Redesigning a minibinder for the thioesterase YigI, variant by variant

The target is YigI, a medium/long-chain acyl-CoA thioesterase from Alphaproteobacteria, and the sequence modelled here may be one domain of it. Enzymes of this kind split acyl-CoA into a free fatty acid and coenzyme A.

Target sequence: MRMNELEQINYAFGDGFSKLVGIDIVEWSLEYAKARIELTERHLNPVGILHGGVIASGLDMICGLAGNYCTVKGNIRTMLTVSLTTNFVGRATSKVIWLEAHQISGGRSLYTSNGTIKNDNGDLIATATGTFKWGKGSHLPEGVPTPAEWRK

The binder is a 90-residue helical minibinder.

Starting binder sequence: SSFLERLFDALEDLAEANEGEGGDLDLDDDMSEDEYIEDMVDTMEPLAPQGTEAGFQSIIAIMRLMISEGASNEILQAVIERLRARLEAQ

A model of the two together, with the target as the first chain:
Amino acid sequence: MRMNELEQINYAFGDGFSKLVGIDIVEWSLEYAKARIELTERHLNPVGILHGGVIASGLDMICGLAGNYCTVKGNIRTMLTVSLTTNFVGRATSKVIWLEAHQISGGRSLYTSNGTIKNDNGDLIATATGTFKWGKGSHLPEGVPTPAEWRK
Amino acid sequence: SSFLERLFDALEDLAEANEGEGGDLDLDDDMSEDEYIEDMVDTMEPLAPQGTEAGFQSIIAIMRLMISEGASNEILQAVIERLRARLEAQ
């Protein structure tokens, strides 16, 4: 059941910074991720404009997720951001914004992804290309066993 | 071609600025220098055909990462040469 899997992923993912931003993953598969953010006043600057920091953070997270889907339960795929190039091209005009990313390249150590943020009507808010470094063995869709120190 | 000319001019400038540096790249036991070079080129190649500023900046960032990891000028030049050959053969 894809929806039950997504609920479990969002629960585990929803601690820390991703919860602070309020990103909800709606689809996650090999080389692809999609999410949404329901905008509240905390996402806006004092004059009611969507904060560029929220946009950049959302693009970083969605682009990174696009290369980190793990096919083996109990394994993990890790990464760190190397670079993110963002273009802010439009305004948020809907209560919900949609984030989507595809992995577009990858080898044994690095991958790149393209990401977008759009309004409900499909109008573009922002784009990014991100470069990420996989942790050792995380270039494989199977990932690596969760480190023993994390299980304790 | 103006995108590719700009790209390779920038990559060559980075390599030239790094001449005499590096050489302390610490590869995993199961990765040769040739595999490292191919890995970087494989990652860079799909970013260029789009001709976008984001693709350009991503390729530049990978080159800067290689420098920060201690890649020698020989390795940087090998990446440039192989990337050029792949893209100009398109």
């Amino acid at each position: 059941m894809r929806m039950n899997e997504l609920e479990q992923i969002n629960y585990a993912f929803g601690d820390g910074f991703s919860k602070l931003v309020g990103i909800d993953i709606v689809e996650w598969s090999l080389e692809y991720a999609k999410a949404r953010i329901e905008l509240t006043e905390r996402h806006l600057n004092p004059v009611g404009i969507l904060h560029g920091g929220v946009i950049a953070s959302g693009l970083d997270m969605i682009c990174g997720l696009a290369g980190n889907y793990c096919t083996v339960k109990g394994n993990i795929r890790t990464m760190l951001t190397v670079s993110l190039t963002t273009n802010f091209v439009g305004r948020a005009t809907s209560k919900v914004i949609w984030l989507e990313a595809h992995q577009i390249s990858g080898g044994r150590s690095l991958y790149t992804s393209n990401g977008t943020i759009k309004n409900d009507n499909g109008d573009l808010i922002a784009t990014a290309t991100g470069t990420f470094k996989w942790g050792k063995g995380s270039h494989l869709p199977e990932g690596v066993p969760t480190p023993a120190e994390w299980r304790k | 071609s103006s995108f590719l000319e700009r790209l390779f001019d920038a990559l060559e400038d980075l390599a030239e600025a790094n001449e005499g540096e590096g050489g302390d790249l610490d590869l995993d036991d199961d990765m040769s220098e040739d595999e490292y070079i191919e890995d970087m080129v494989d990652t860079m190649e799909p970013l260029a055909p789009q001709g976008t500023e984001a693709g350009f900046q991503s390729i530049i960032a990978i080159m800067r990462l290689m420098i920060s990891e201690g890649a020698s000028n020989e390795i940087l030049q090998a990446v440039i040469e192989r990337l050029r050959a792949r893209l100009e053969a398109q």

The site on YigI is made mostly of strands: V82 to T85, I104 to G106, L110 to N114, and T129 to K133. A short loop, G107 to S109, joins two of them. The surface mixes greasy side chains (V82, L110), many hydroxyls (S83, T85, S105, S109, T112, T129, T131) and two positive charges, R108 and K133.

Every structure and every outcome described here was computed; no experiment stands behind any of them.

In the starting model, the binder's D30, E35 and D39 gathered around the target's R108, with M31 lying against it too. M40, T43, I62 and L65 covered L110, P46 met S105, L47 met T112, and A54 met T85. At the far end, E69 formed a salt bridge with K133.

The first variant combined D39Q, P46D and L47S, all on helix 2. D39 had rested against G107 and R108, and its side chain had hydrogen-bonded to S109 and to the backbone of R108 and S109. P46 had touched S105, and L47 had covered T112. Against the target, this variant was predicted to perform far worse than the parent sequence, which stayed as it was. The model found no credible placement, so there were no new contacts to read. One likely factor is the loss of the negative charge beside R108, though three replacements came together.

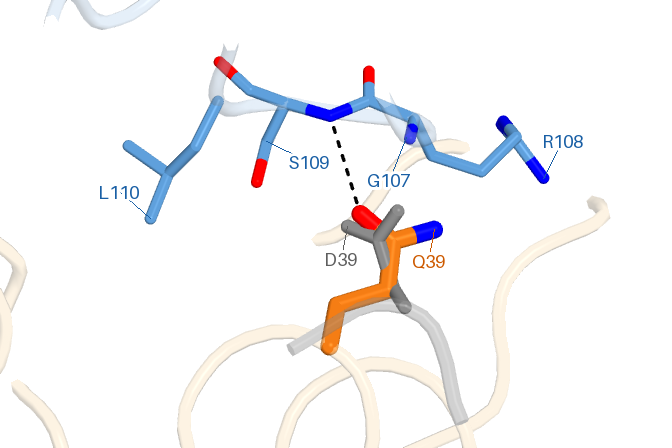
Close-up of D39Q beside target residues G107, R108, S109 and L110, with the old side chain in gray, the new one in orange and the target in blue. Dashes in these pictures mark polar contacts in a single prediction; some don't hold up in repeat predictions, and the text doesn't count them.

Next came D30R, D39S and A54S. D30, in the loop before helix 2, had held a salt bridge with R108; D39 had the contacts just described; A54, on helix 3, had sat against T85. The three replacements were expected to leave a far weaker binder, and the parent sequence was kept. Again no reliable pose emerged. Two negative charges near R108 had gone, one of them replaced by a positive charge, which probably set like against like.

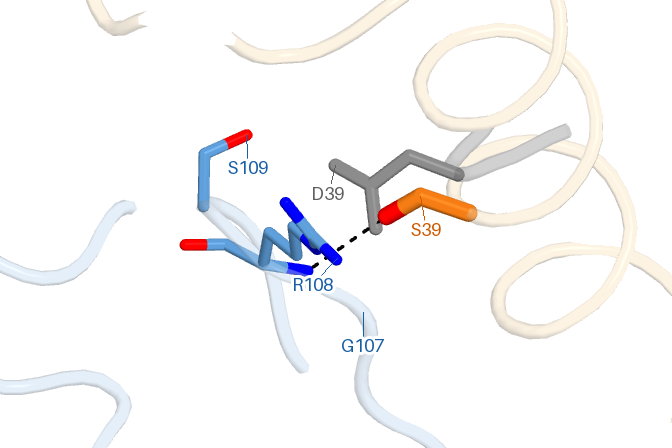
Close-up of D39S with target residues G107, R108 and S109.

The third variant carried D30N, A54E and S58F. D30 had paired with R108 and A54 had touched T85, while S58, one helical turn further along, had only grazed T129 and T131. Modeling suggested that, upon these replacements, the binder lost a great deal of affinity for the target, so the parent sequence did not change. Its placement could not be trusted. A plausible reason is size: both helix 3 replacements put much larger side chains where small ones had fitted.

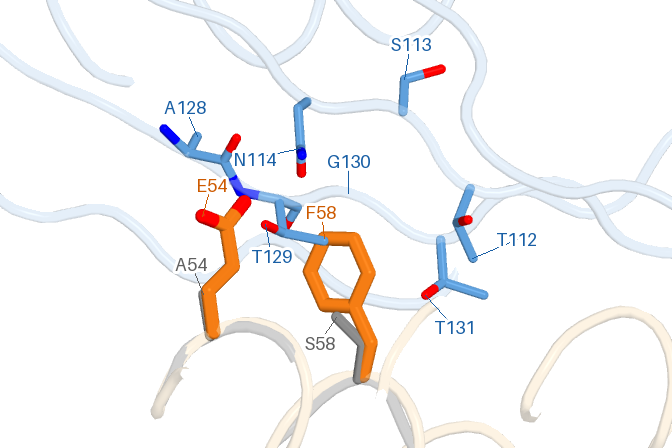
Close-up of S58F and A54E, with the variant laid onto the earlier design's pose, near target residues T112, S113, N114, A128, T129, G130 and T131.

D39Q returned in a pair with S58L. The aspartate had made its hydrogen bonds around R108 and S109, and the serine had lightly met T129 and T131. The predicted affinity showed a large loss, and the parent sequence held. The modelled complex was once more too uncertain to interpret. Glutamine is polar but uncharged, so it could not replace the aspartate's attraction to R108, though S58L may share the blame.

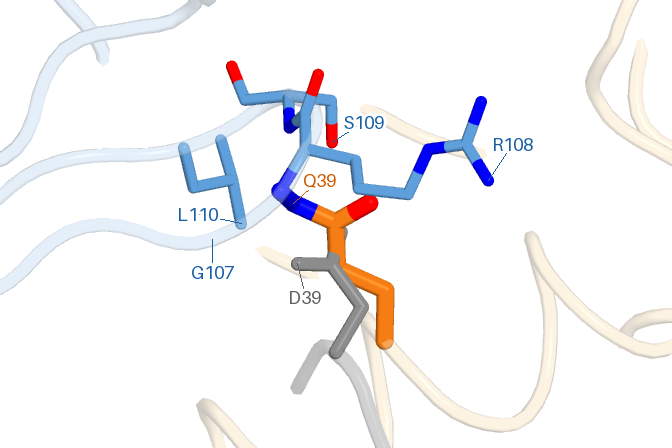
Close-up of D39Q, in the variant that also carries S58L, with target residues G107, R108, S109 and L110.

D39R and L65E followed. D39 had faced R108, and L65, on helix 3, had covered V82 and L110. The pair was expected to weaken the complex with the target severely, and the parent sequence stayed in place. No dependable pose remained. Both replacements look ill-suited on charge: an arginine facing an arginine, and a glutamate set against greasy residues.

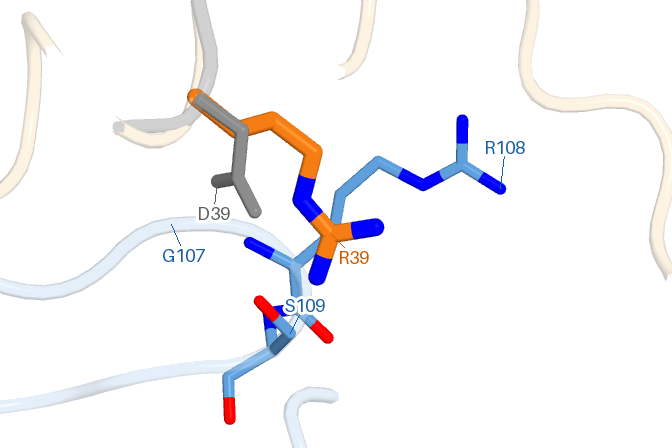
Close-up of D39R, with the variant laid onto the earlier design's pose, beside target residues G107, R108 and S109.

E19Q and G20D changed a loop of the binder that had no steady contact with YigI. Against the target, the variant was predicted to perform on par with the parent sequence, which was retained. The new side chains found no partner either, which fits a region that plays no direct part in the interface.

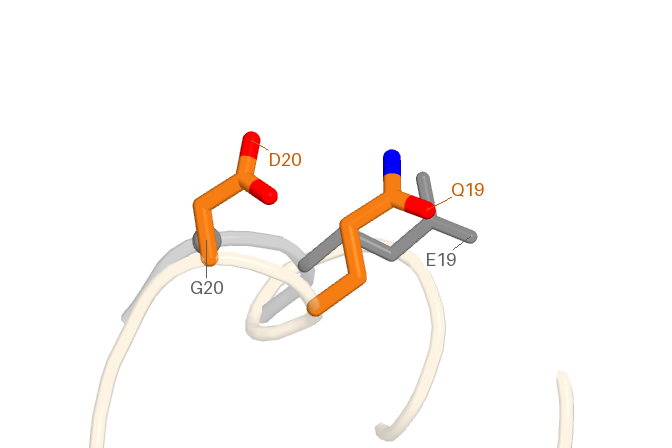
Close-up of E19Q and G20D, where no target residue is close enough to be drawn.

The next variant joined L47K, A54L and E69D. L47 had covered T112, A54 had rested on T85, and E69 had held its salt bridge with K133. The model predicted a far weaker binder, so none of the three was carried forward. Yet the new residues had partners: K47 hydrogen-bonded to T112 and T131, L54 still met T85, and D69 kept the salt bridge. D26 even gained one with the target's K136. The losses lay elsewhere, as T43's backbone hydrogen bond to S105, P46's contact with S105 and L65's contact with L110 all disappeared. The larger side chains at 47 and 54 may have pushed the helices out of place.

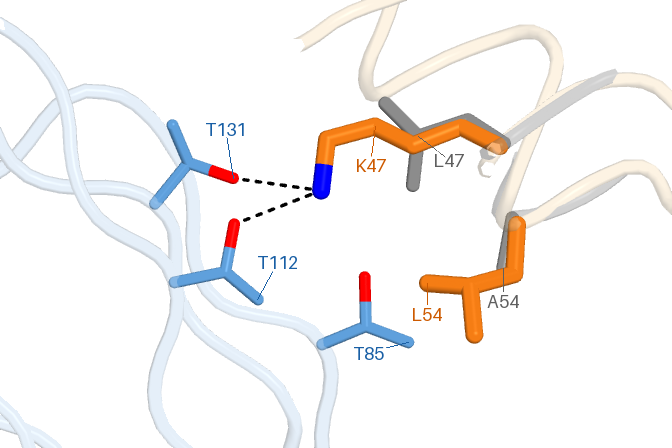
Close-up of L47K and A54L, with the old binder laid onto the new pose, near target residues T85, T112 and T131.

I62Q and L65D both fell on helix 3. I62 had covered L110 and T131, and L65 had covered V82 and L110. Modeling suggested that, upon these replacements, the binder lost much of its affinity for the target; the parent sequence was unchanged. The complex had no believable arrangement. Both replacements put polar groups where greasy ones had met L110, a likely cost in water-excluding contact.

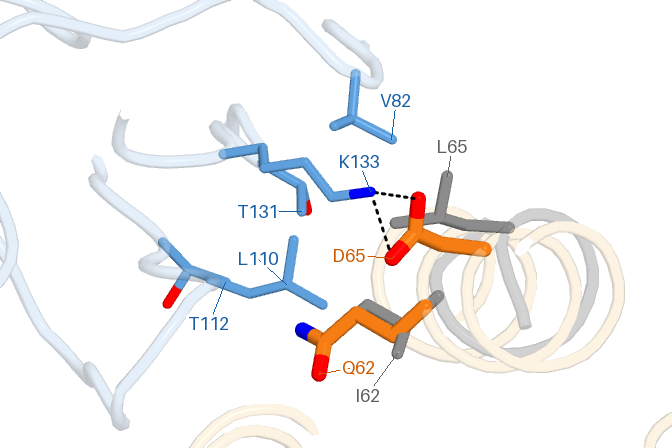
Close-up of I62Q and L65D with target residues V82, L110, T112, T131 and K133.

E35D and D39P came next. E35 had formed a salt bridge with R108, and D39 had its hydrogen bonds to the loop. The predicted affinity fell sharply, and the parent sequence was kept. No pose could be relied on. Proline removes the charge at 39 and also tends to disrupt a helix, while E35D at least preserves its charge.

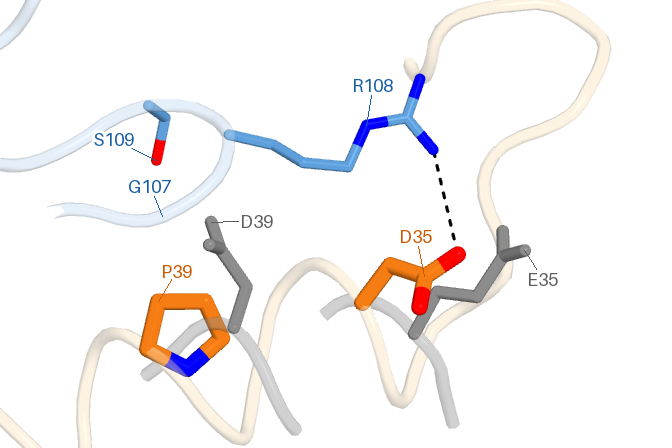
Close-up of D39P and E35D around target residues G107, R108 and S109.

Helix 3 was then changed at three points: A54N, S58T and E69D. A54 had met T85, S58 had brushed T129 and T131, and E69 had paired with K133. These replacements were expected to weaken the complex plainly, though not drastically, and the parent sequence remained. N54 still touched T85, T58 gained contact and a hydrogen bond with S83, and D69 kept its salt bridge. But the pose shifted, and T43's backbone hydrogen bond to S105 was lost along with the contacts of P46 and L47. Those losses probably outweighed the local gain.

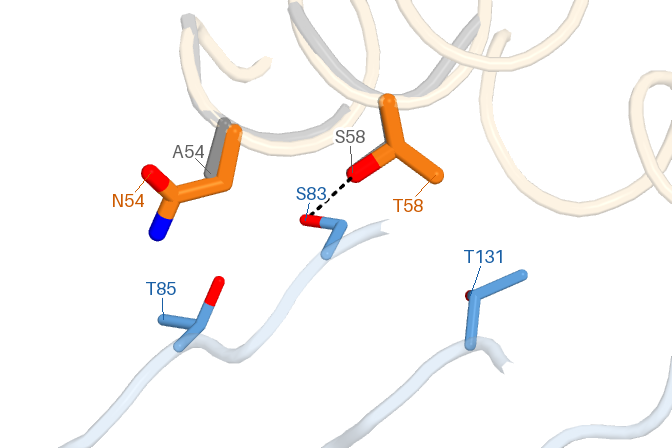
Close-up of S58T and A54N, with the old binder laid onto the new pose, near target residues S83, T85 and T131.

D26E and D42K were tried together. D26, in a loop, had no steady contact with the target, and D42, on helix 2, had only skimmed S105. Against the target, this variant was predicted to perform better than the parent sequence, so both replacements were carried forward. E26 still touched nothing, and K42 made only light contact with S105 and G106. Those contacts are too slight to explain the gain.

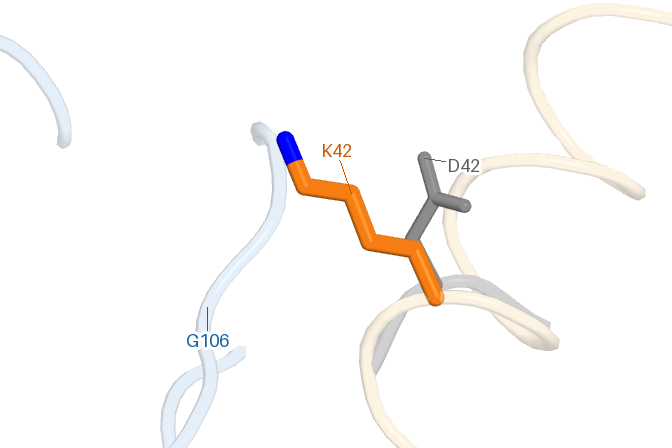
Close-up of D42K near target residue G106.

From this new parent sequence came S58E, V79T and L83F. S58 had lightly touched S83, T129 and T131; V79 and L83, on helix 4, had met nothing on YigI. The three were predicted to leave a far stronger binder, and all became part of the parent sequence. E58 hydrogen-bonded to S83, T85 and T131 and to the backbone of T85 and T131, while also resting against S83, T129 and G130. T79 and F83 still made no contact. E58 is therefore the likeliest source of the gain, its charged, polar side chain suiting a patch rich in hydroxyls, but the three were not tested apart.

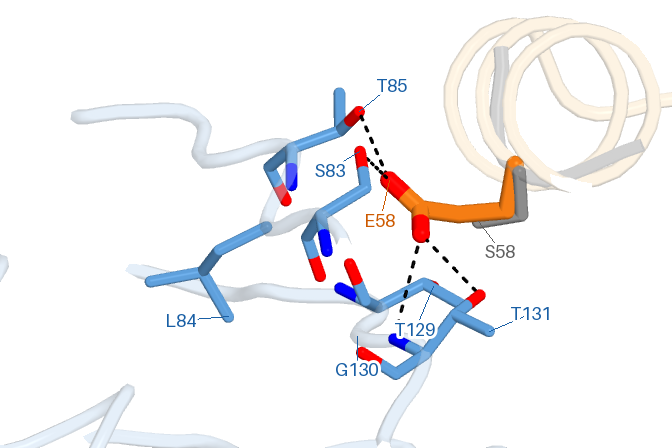
Close-up of S58E among target residues S83, L84, T85, T129, G130 and T131.

D29E and E35D were placed on that improved parent. D29 had no steady contact, and E35 now only grazed R108. Modeling suggested that the binder retained its affinity for the target, and the parent sequence was left alone. E29 touched nothing, and D35 lost even the light contact. With D30 and D39 still at R108, little seems to have depended on E35.

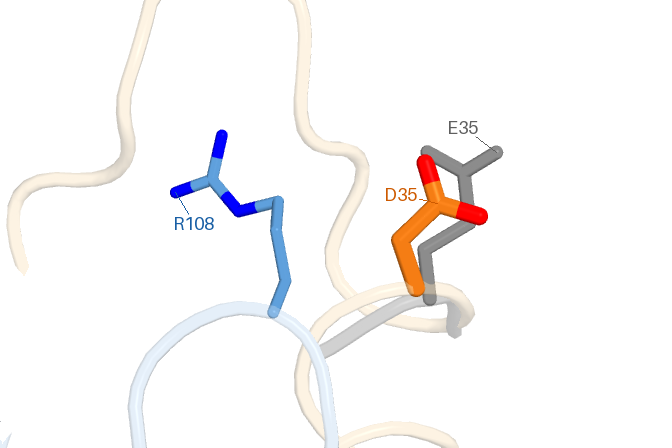
Close-up of E35D near target residue R108.

N18S, D29E and S68E were all at positions without steady target contact. The predicted affinity was at parity, and the parent sequence stayed. None of the new residues reached YigI. Elsewhere, the binder's Q50 picked up a hydrogen bond to N114, with no visible benefit to the prediction.

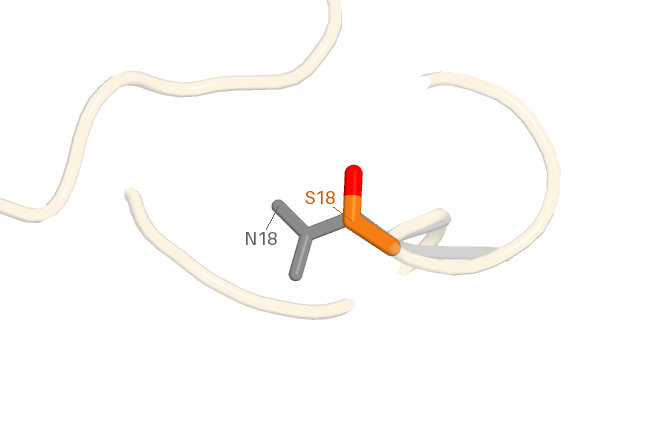
Close-up of N18S, where no target residue is close enough to be drawn.

E58H and A61H revisited helix 3. E58 had its network around S83, T85 and T131, and A61 had just touched S83. The pair was expected to weaken the complex with the target greatly, so neither was kept. H58 held hydrogen bonds to T85 and T131 but lost those to S83 and to the backbone, while H61 gained one to S83. I62 also lost T131, and L65 lost V82. Two bulky rings may have crowded the helix away from its greasy contacts.

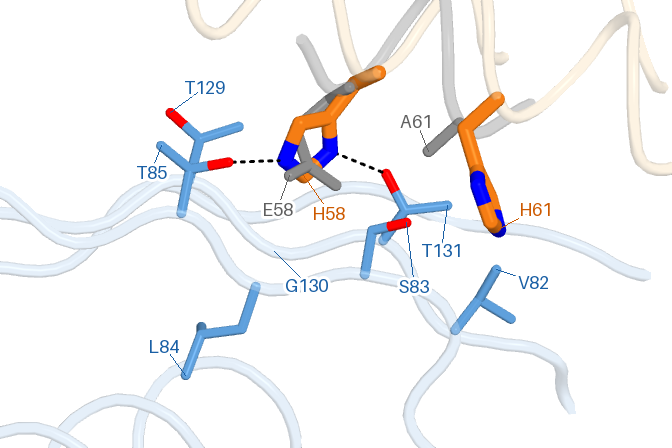
Close-up of E58H and A61H with target residues V82, S83, L84, T85, T129, G130 and T131.

The next set was K42E, P46S and E58Y. K42 had skimmed S105 and G106, P46 had rested on S105, and E58 had its dense set of hydrogen bonds. Against the target, the variant was predicted to perform far worse than the parent sequence, which was retained. The modelled pose was not trustworthy. Tyrosine is bulkier than glutamate and lacks its charge, which may have cost the network at 58, but the other two changes cannot be ruled out.

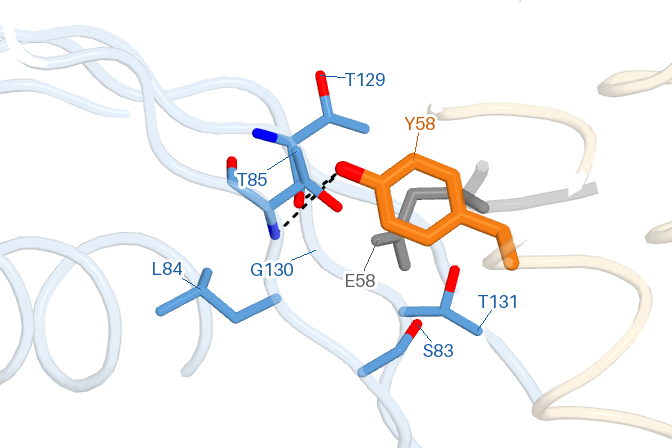
Close-up of E58Y among target residues S83, L84, T85, T129, G130 and T131.

Last came K42R and Q57W. K42 had its light touch on S105 and G106, and Q57 had one on T85. The pair was predicted to leave a weaker binder, and the parent sequence stood. R42 and W57 made the same light contacts as before, so the contacts do not explain the drop.

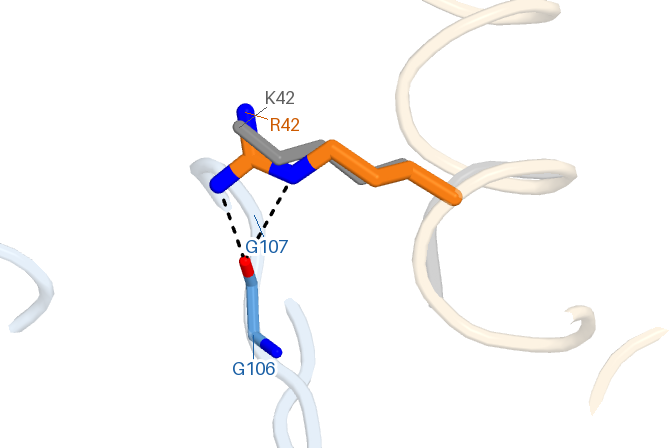
Close-up of K42R near target residues G106 and G107.

The overall best is therefore the starting design with D26E, D42K, S58E, V79T and L83F, predicted to bind far better than the start.

Final binder sequence: SSFLERLFDALEDLAEANEGEGGDLELDDDMSEDEYIEDMVKTMEPLAPQGTEAGFQEIIAIMRLMISEGASNEILQATIERFRARLEAQ

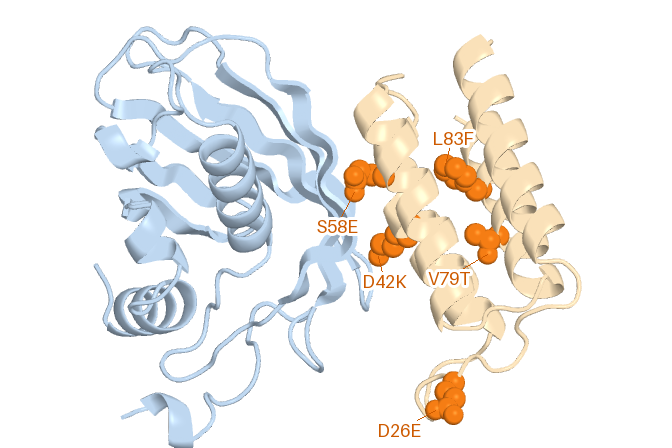
The whole final complex, with the target in pale blue, the binder in pale orange and the side chains that differ from the start shown as orange spheres.

What does this site want from a binder? The predictions favor negative charge facing R108. Aspartate at 39 carries most of that role: glutamine, serine, arginine and proline there all came with large predicted losses, though always alongside other changes. Aspartate at 30 looks worth keeping for the same reason, while 35 appears more forgiving. At 58, glutamate is favored for its hydrogen bonds to S83, T85 and T131; phenylalanine, leucine, threonine, histidine and tyrosine all appeared in variants that fell.

Positions 62 and 65 call for greasy side chains over V82 and L110, and polar or charged ones are best avoided. Leucine at 47 and proline at 46 also look worth keeping, and so does a small alanine at 54, since every variant that changed them declined. None of these was tested alone. Glutamate at 69 pairs with K133; aspartate kept that bridge, but only in variants that lost ground. Lysine at 42 came with a gain that its contacts do not explain. Loop positions far from YigI, such as 19, 20 and 29, seem free to vary, with little to gain there.